# Substitutions in a minibinder against a tRNA ligase phosphodiesterase domain-containing protein

The target was a tRNA ligase phosphodiesterase domain-containing protein from the Parcubacteria group.

Target sequence: MQSAHPKNPLLRIFWYNETMEKEIMYTAKFVRDPELLLRKFPPKHVRIFAHHSTIAFKPKNVDGIEIGRKSLMKIIGRAYDEKGDALLVENPISENEYPHITLSCADNVPPFYSNELLKKASENNTIEHFDAPEEIEVIEGYFDGKNEVIEKK

Starting binder sequence: NNEDDEAKKDKIFDALLDLFEKNGDKLTYEELSAAHRDILRSFKGLSPSVIRSADNMFEIMYQEFQQQ

Here is the predicted structure of the unmutated complex.
């Protein structure tokens, strides 16, 4: 039960004690088979992700999702540049302006760059839109800081 | 084996918290990312699951820190 005390009081407000492993870091639709996804959409950069499409970042609860619900998610487009590489997806419960799966990033590029990438590509009409969207299996859940929780326990 | 992946995650997350407490306002994403990779290299036998979890948490900490 006892944990190491945080050394920086400002960080204490944000990440006090080890209980952040019990917080909801984000809710998402998790890709069931990332290797299949990467075979269908070969990554453009060296840092590989391909794991999820975020629904909500740090939500207060998991209302609005059903942990463990399996579905097919349409991949409707793709954008990439020298920094990022992302699939535009149909995820209507996502809070992101451009719901997506980050496929890959260049070195030293954070995956949330995908938001800027897709915004720029949308404004410039450079998103590659797919006429017959691929569908992939996803499962709803959340990341708790240590594990992807996709089953109610 | 029964090496406790959860224990490794805990140690890595403690190291990440310390990294951001000491350096989060002084270092760039590139520098923090490099330090994160050095932390991971200091552990032996990390499974892909542990590495993915640690990378996930690093990105969350960075994103949260930028919003302070």
């Amino acid at each position: 039960m006892q944990s190491a005390h945080p050394k920086n009081p400002l960080l204490r407000i944000f990440w006090y004690n080890e209980t952040m492993e019990k917080e909801i870091m984000y809710t998402a639709k998790f890709v069931r088979d990332p290797e299949l996804l990467l075979r269908k959409f070969p990554p453009k950069h060296v840092r590989i992700f391909a794991h999820h499409s975020t629904i909500a970042f740090k939500p207060k609860n998991v209302d609005g999702i059903e942990i463990g619900r399996k579905s097919l998610m349409k991949i409707i487009g793709r954008a990439y540049d020298e920094k990022g590489d992302a699939l535009l997806v149909e995820n209507p419960i996502s809070e992101n302006e451009y719901p997506h799966i980050t496929l890959s990033c260049a070195d030293n590029v954070p995956p949330f760059y995908s938001n800027e990438l897709l915004k720029k590509a949308s404004e410039n009409n450079t998103i590659e839109h797919f006429d017959a969207p691929e569908e992939i299996e996803v499962i709803e859940g959340y990341f708790d800081g240590k594990n992807e929780v996709i089953e109610k326990k | 084996n029964n090496e406790d992946d959860e224990a490794k995650k805990d140690k890595i997350f403690d190291a990440l918290l310390d990294l951001f407490e000491k350096n989060g306002d002084k270092l760039t994403y590139e520098e923090l990312s490099a330090a994160h990779r050095d932390i991971l290299r200091s552990f032996k036998g990390l499974s892909p699951s542990v590495i993915r979890s640690a990378d996930n948490m690093f990105e969350i900490m960075y994103q949260e820190f930028q919003q302070q």

All structures were predicted, and every effect on binding was computed from them rather than measured.

Round 1. Phe20Val and Glu21Gly, made together in binder helix 1, were predicted to diminish binding. Phe20 had grazed target Leu11, and Glu21 had rested against target Asn8 and Leu11. Neither replacement held a contact, the binder shifted, and its Leu17 and Met61 left target Trp15. The two effects could not be separated, and the starting design remained the incumbent.

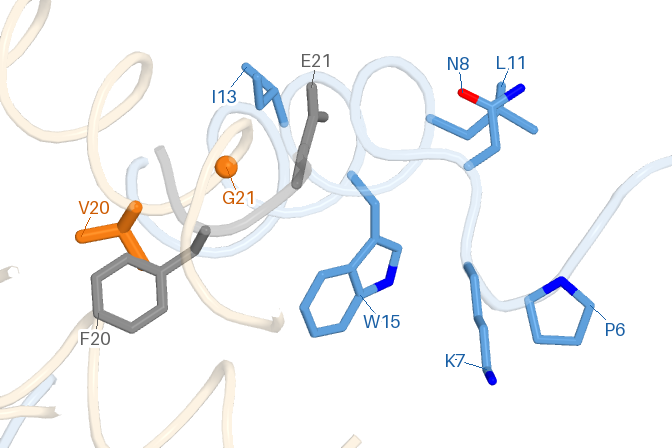
Phe20Val and Glu21Gly, with old side chains in gray, new ones in orange, and target residues including Asn8, Leu11 and Trp15 in blue. Throughout, dashed lines are the polar contacts of just the one model drawn; the text counts only contacts that most of the models share.

Round 2. Ser53Gly, in helix 3, underperformed in silico. Serine had hydrogen-bonded to the backbone of target Lys146, whereas the variant could not be placed reliably on the target. Removing the side chain altogether, and loosening the helix with glycine, may both have contributed.

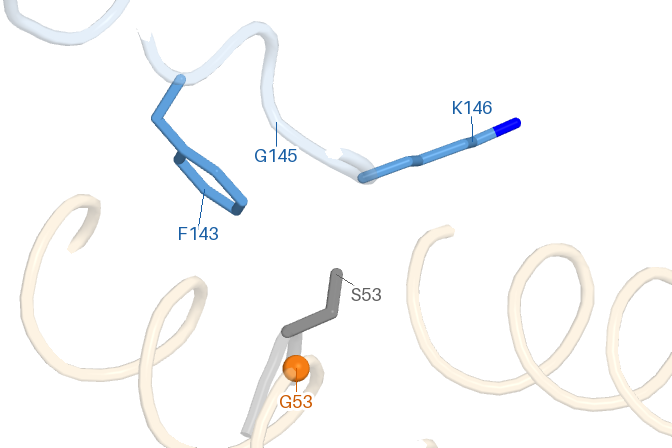
Ser53Gly beside target Phe143, Gly145 and Lys146.

Round 3. With Arg52Asn in helix 3, the design was less likely to bind, by the model. Packing against target His51 persisted, but the salt bridge to target Glu148 became a hydrogen bond, and binder Asn56 stopped packing against target Tyr26. A short, neutral amide was probably a poorer partner for the carboxylate.

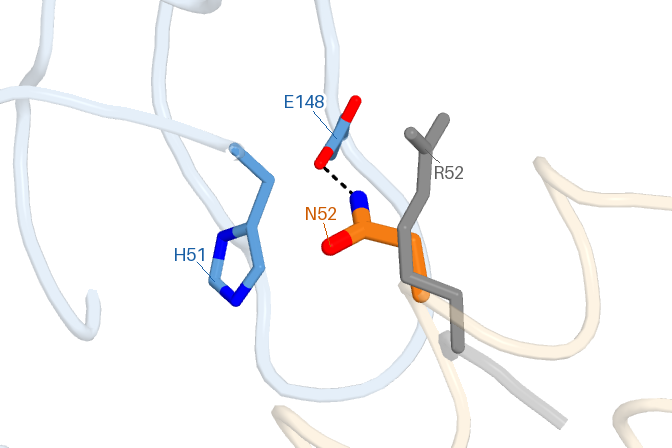
Arg52Asn with target His51 and Glu148.

Round 4. Met57Val, in helix 3, left predicted binding about the same and was not kept. Valine met target Trp15 and Phe143 in place of Gly145. New packing elsewhere, including binder Ile60 against target Trp15, may have been offset by binder Phe13 leaving target Gly145.

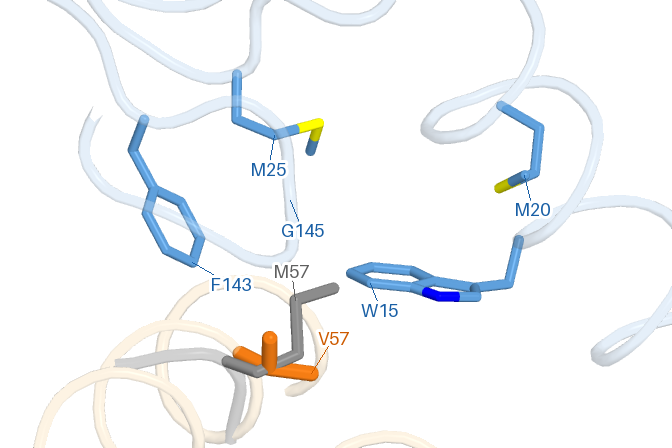
Met57Val near target Trp15, Phe143 and Gly145.

Round 5. The helix 2 substitution Arg37Pro was predicted to diminish binding. Arginine had only brushed target Asn108, and proline made no lasting contact, yet binder Phe13 lost its packing against target Gly145 and Lys146. Proline, which lacks a backbone amide hydrogen, plausibly distorted the helix and disturbed its neighbors.

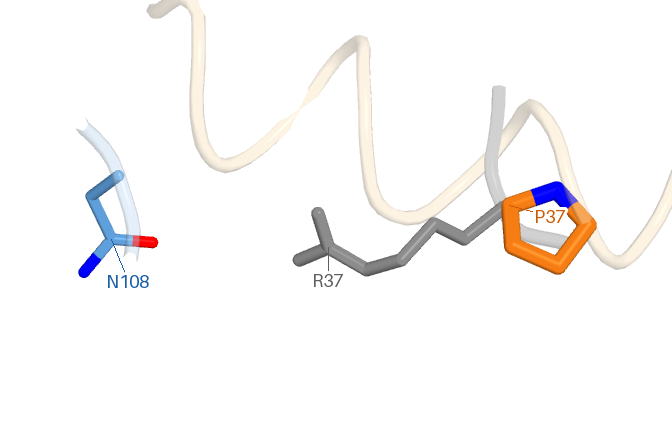
Arg37Pro beside target Asn108.

Round 6. Tyr29Phe, in helix 2, underperformed the incumbent by a wide margin in silico. Tyrosine had hydrogen-bonded to target Arg47 while lying against the target loop of Asn108, Val109 and Pro110. The variant had no dependable binding mode, and since only the hydroxyl was removed, that hydrogen bond appeared to be an anchor.

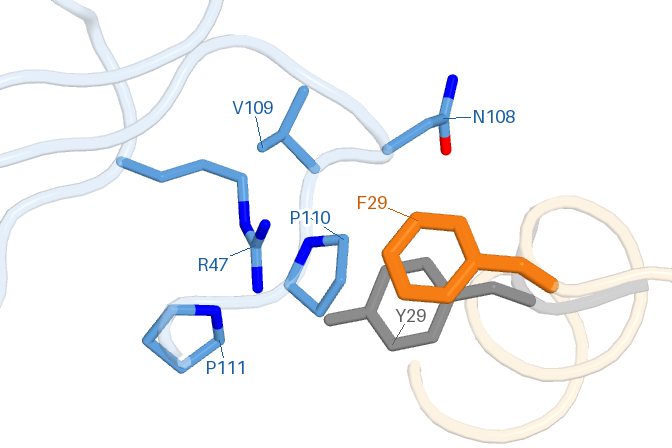
Tyr29Phe laid onto the earlier design's pose, with target Arg47 and Asn108 through Pro111.

Round 7. Asn23Arg, in helix 1, made no appreciable difference in silico and was set aside. Neither side chain engaged the target consistently, which probably left the added charge with little to act on.

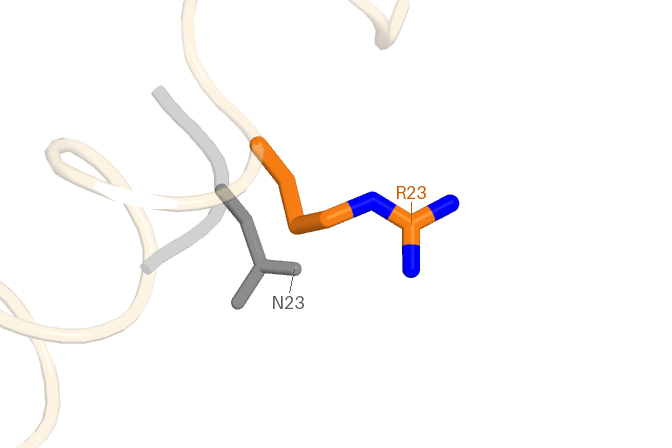
Asn23Arg, with no target residue near enough to be drawn.

Round 8. A design carrying Ser53Asp in helix 3 was about as likely to bind as the incumbent, by the model, and was not adopted. Aspartate gave up the hydrogen bond to target Lys146 and sat near the like-charged target Glu148. The binder shifted, its Glu6 and Lys9 losing target Lys146 while its Met57 reached that residue and its Phe13 reached target Thr19. The new packing may have compensated.

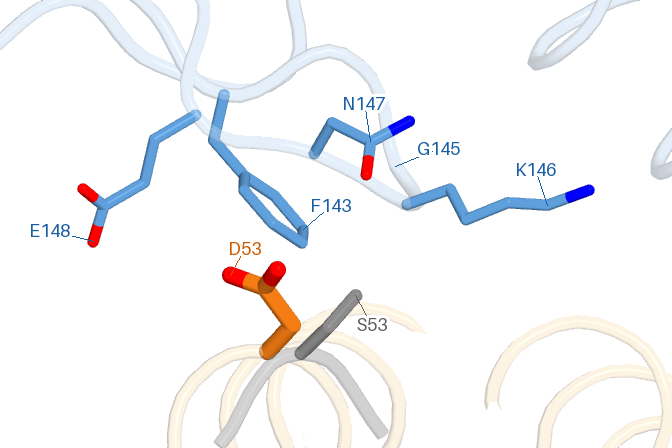
Ser53Asp near target Lys146, Asn147 and Glu148.

Round 9. Tyr29Trp in helix 2 and Arg52Met in helix 3 were together predicted to diminish binding sharply. Tyrosine had hydrogen-bonded to target Arg47 and arginine had paired with target Glu148, but no reliable complex emerged for the variant. Neither replacement could be expected to reproduce those polar interactions, although their separate costs were unknown.

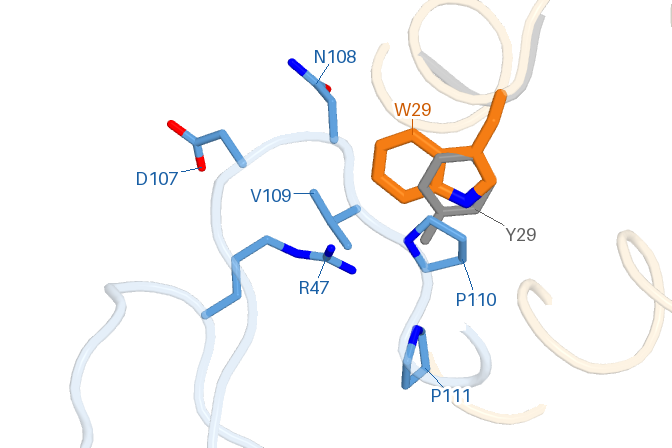
Tyr29Trp laid onto the earlier design's pose, with target Arg47 and Asp107 through Pro111.

Round 10. Glu30Leu in helix 2 and Met57Leu in helix 3 were together predicted to boost binding, and the pair was carried forward. Leu30 kept the contact with target Asn108, while Leu57 retained target Gly145 and added Phe143. Binder Glu6 gained a hydrogen bond to target Asn147, although binder Phe13 left target Gly145 and Lys146. Leucine against the aromatic ring may have helped, but neither substitution was tested alone.

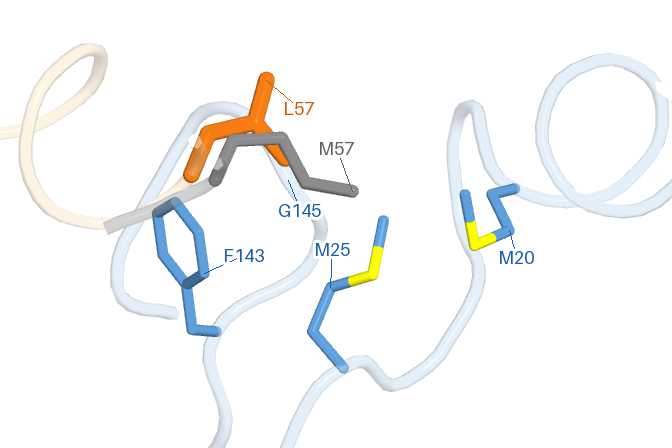
Met57Leu among target Met20, Met25, Phe143 and Gly145.

Round 11. Ser53Glu, in helix 3, made the design far less likely to bind, by the model. Glutamate lay against target Phe143, Lys146 and Asn147, and its backbone hydrogen-bond partner was target Glu148 instead of Lys146. The binder moved, losing the bond from its Glu6 to target Asn147 and the packing of its Asn56 against target Tyr26, and bringing its Arg37 near target Arg47. Accommodating the longer side chain apparently cost more than the new contacts returned.

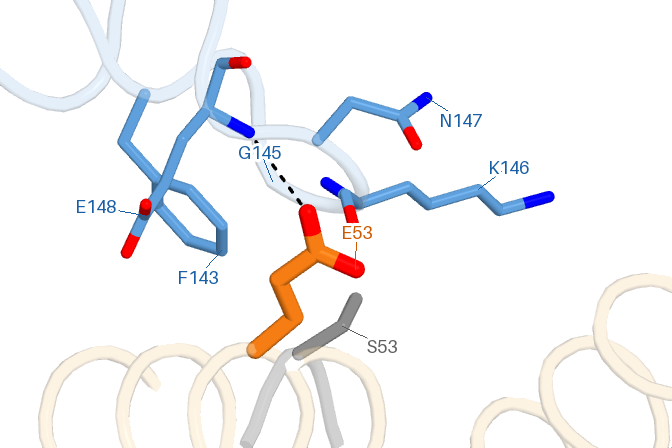
Ser53Glu with target Phe143 and Gly145 through Glu148.

Round 12. Ile60Asp, in helix 3, underperformed severely in silico. Isoleucine had occupied a hydrophobic patch formed by target Met25, Tyr26, Phe57 and Phe143, and the variant's placement was uncertain. Burying a carboxylate there would probably strip it of water without offering an opposite charge.

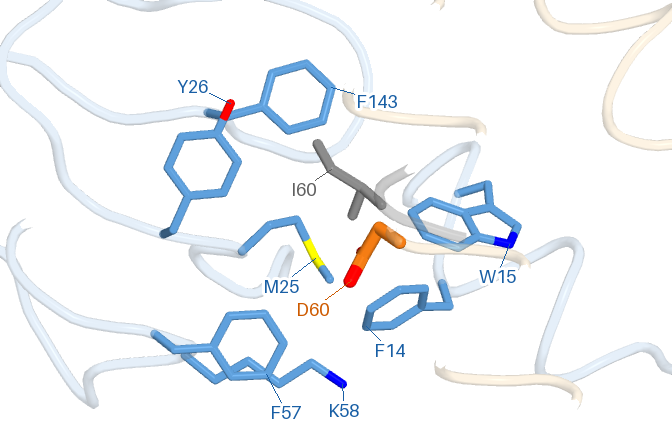
Ile60Asp among target Met25, Tyr26, Phe57 and Phe143.

Round 13. Combining Glu59Phe in helix 3 with Gln68Tyr at the C-terminus was predicted to diminish binding greatly. Phenylalanine kept target Pro111 and added Phe49 and Pro110, and the previously unengaged position 68 reached target Pro9. However, target Arg47 lost both its salt bridge to binder Glu59 and its hydrogen bond to binder Tyr29. That loss seemed the likeliest cause, though the substitutions were not separated.

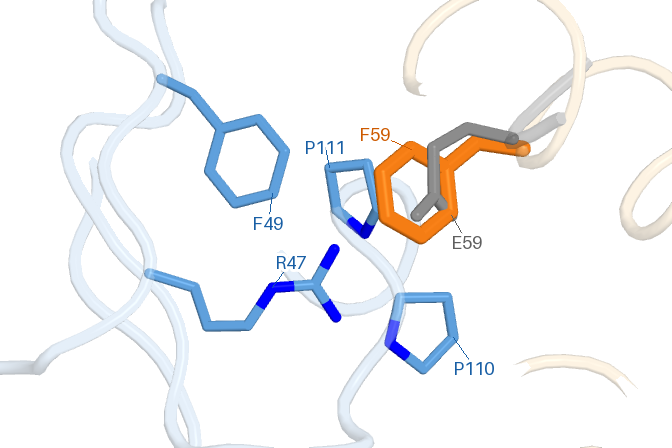
Glu59Phe with target Arg47, Phe49, Pro110 and Pro111.

Round 14. The helix 3 pair Ile60Met and Gln63Met underperformed in silico. Met60 touched the same hydrophobic patch as isoleucine, and Met63 still met target Phe57 and Phe112. The binder nevertheless shifted, losing its Glu6 bond to target Asn147 and its Asn56 packing against target Tyr26. A longer side chain at position 60 may have fitted poorly, but either substitution could have been responsible.

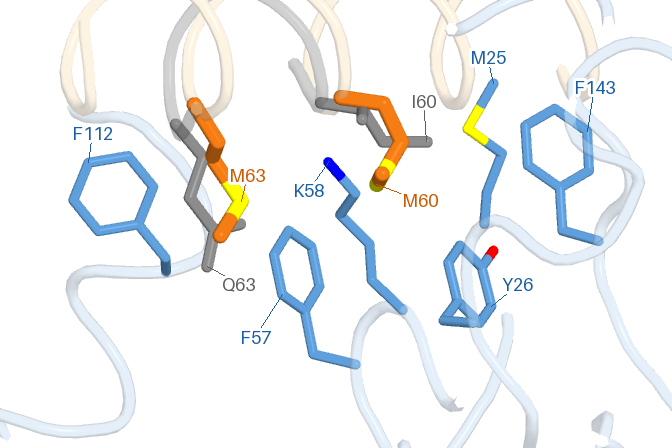
Ile60Met and Gln63Met near target Met25, Tyr26, Phe57, Phe112 and Phe143.

Round 15. Glu6Gln, in helix 1, outperformed the incumbent in silico and was retained. Glutamine preserved the hydrogen bond to target Asn147, and binder Phe13 regained target Lys146. A neutral amide apparently sufficed for that bond and may have been easier to bury than a carboxylate.

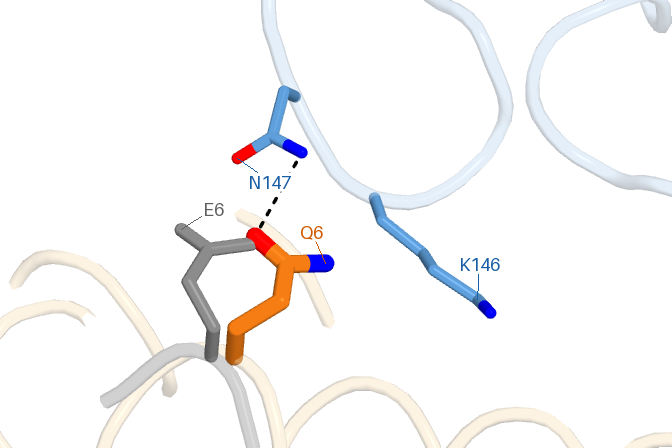
Glu6Gln beside target Lys146 and Asn147.

Round 16. After Gln63Val in helix 3, predicted binding was essentially unchanged, and the incumbent stood. Valine lay against target Phe57 and Phe112 as glutamine had, and binder Glu64 added packing against target Lys58. These rings seemed to need only a surface to rest on, with no requirement for the amide.

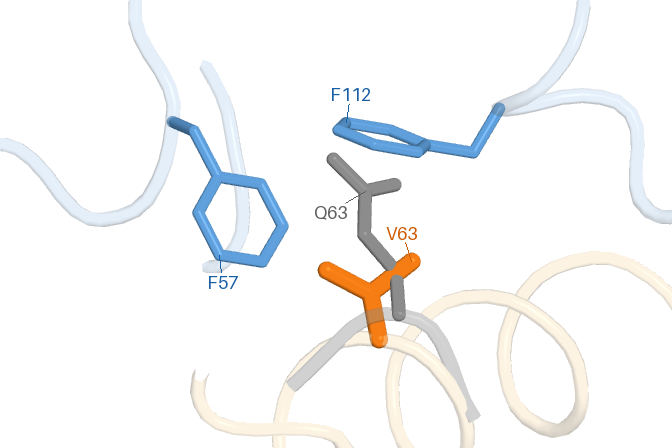
Gln63Val with target Phe57 and Phe112.

Round 17. Ile60Val, in helix 3, made the design far more likely to bind, by the model, and it became the incumbent. Valine kept the contacts with target Met25, Tyr26, Phe57 and Phe143, and binder Phe13 recovered target Gly145. A smaller hydrophobic side chain may have let the binder seat more closely, though the contacts alone did not explain so large a gain.

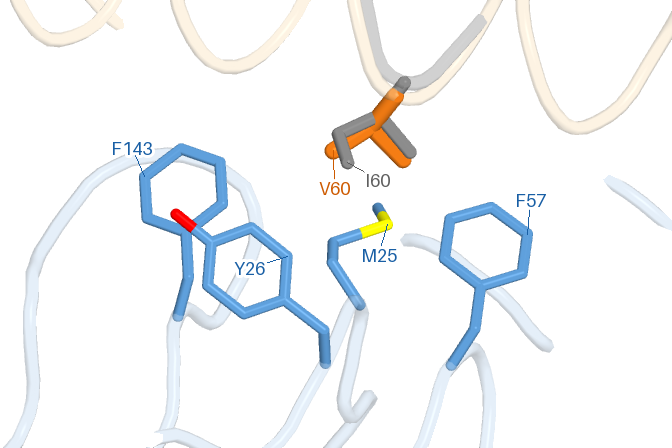
Ile60Val among target Met25, Tyr26, Phe57 and Phe143.

Round 18. Asn56Gln, in helix 3, performed on a par with the incumbent in silico and was not kept. The hydrogen bond to target Tyr26 and the contact with target Phe143 survived. Packing against Tyr26 was lost, while binder Ser53 reached Phe143. The site seemed to tolerate a longer amide.

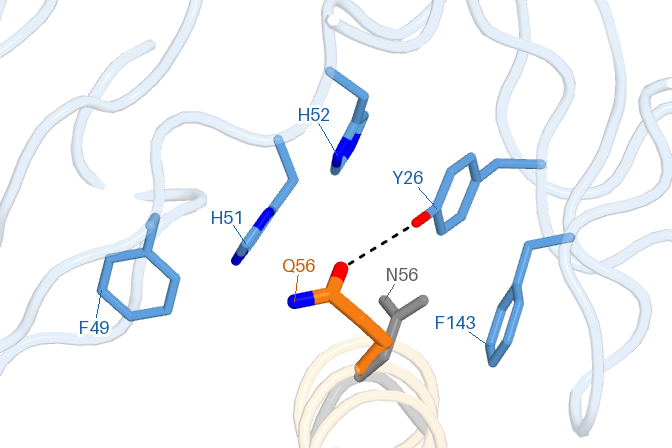
Asn56Gln near target Tyr26, His51 and Phe143.

Round 19. Asn56Asp, at the same position, was predicted neither to boost nor to diminish binding appreciably, so asparagine stayed. Aspartate likewise stopped packing against target Tyr26 but still hydrogen-bonded to it and touched target Phe143. Those retained interactions apparently mattered more than the nearby negative charge of target Glu148.

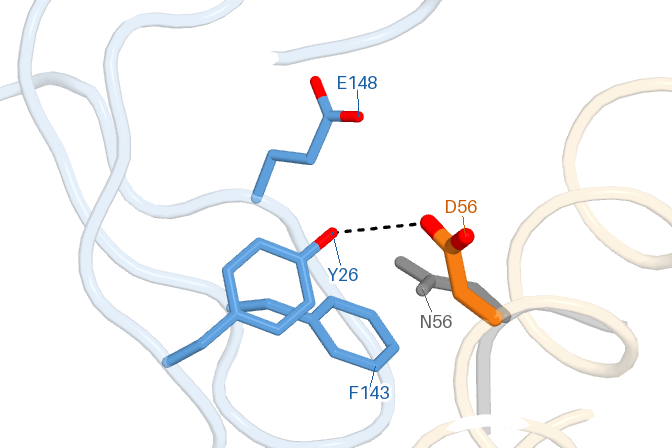
Asn56Asp with target Tyr26, Phe143 and Glu148.

The best design overall came from round 17 and carried Glu6Gln, Glu30Leu, Met57Leu and Ile60Val. It far outperformed the starting design in silico, and its interface was predicted with confidence.

Final binder sequence: NNEDDQAKKDKIFDALLDLFEKNGDKLTYLELSAAHRDILRSFKGLSPSVIRSADNLFEVMYQEFQQQ

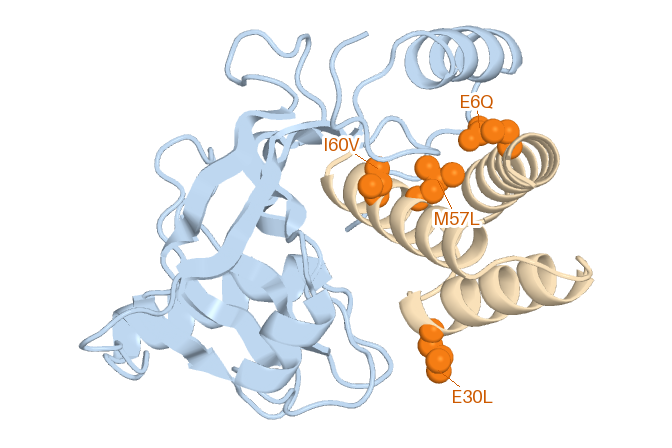
The whole final complex, with the target in pale blue, the binder in pale orange and side chains that differ from the start as orange spheres.

Against this target, the predictions favored a compact hydrophobic residue at binder position 60, valine above the others tried, facing target Met25, Tyr26, Phe57 and Phe143. They also favored keeping binder Tyr29, with its hydroxyl, and probably Glu59 as partners for target Arg47. Leucines at binder positions 30 and 57 were preferred as a pair, as was glutamine at position 6, opposite target Asn147. Arginine was preferred to asparagine at binder position 52, although its salt bridge was absent from the final model. Binder position 53 suited serine and tolerated aspartate, position 56 accepted each polar side chain tried, all bonding to target Tyr26, and position 63 accepted glutamine or valine.

On the binder, the predictions disfavored a negative charge and possibly extra length at position 60, glycine or glutamate at 53, proline at 37, and trimming positions 20 and 21 together. Added packing was also disfavored when it came at the expense of the polar contacts to target Arg47.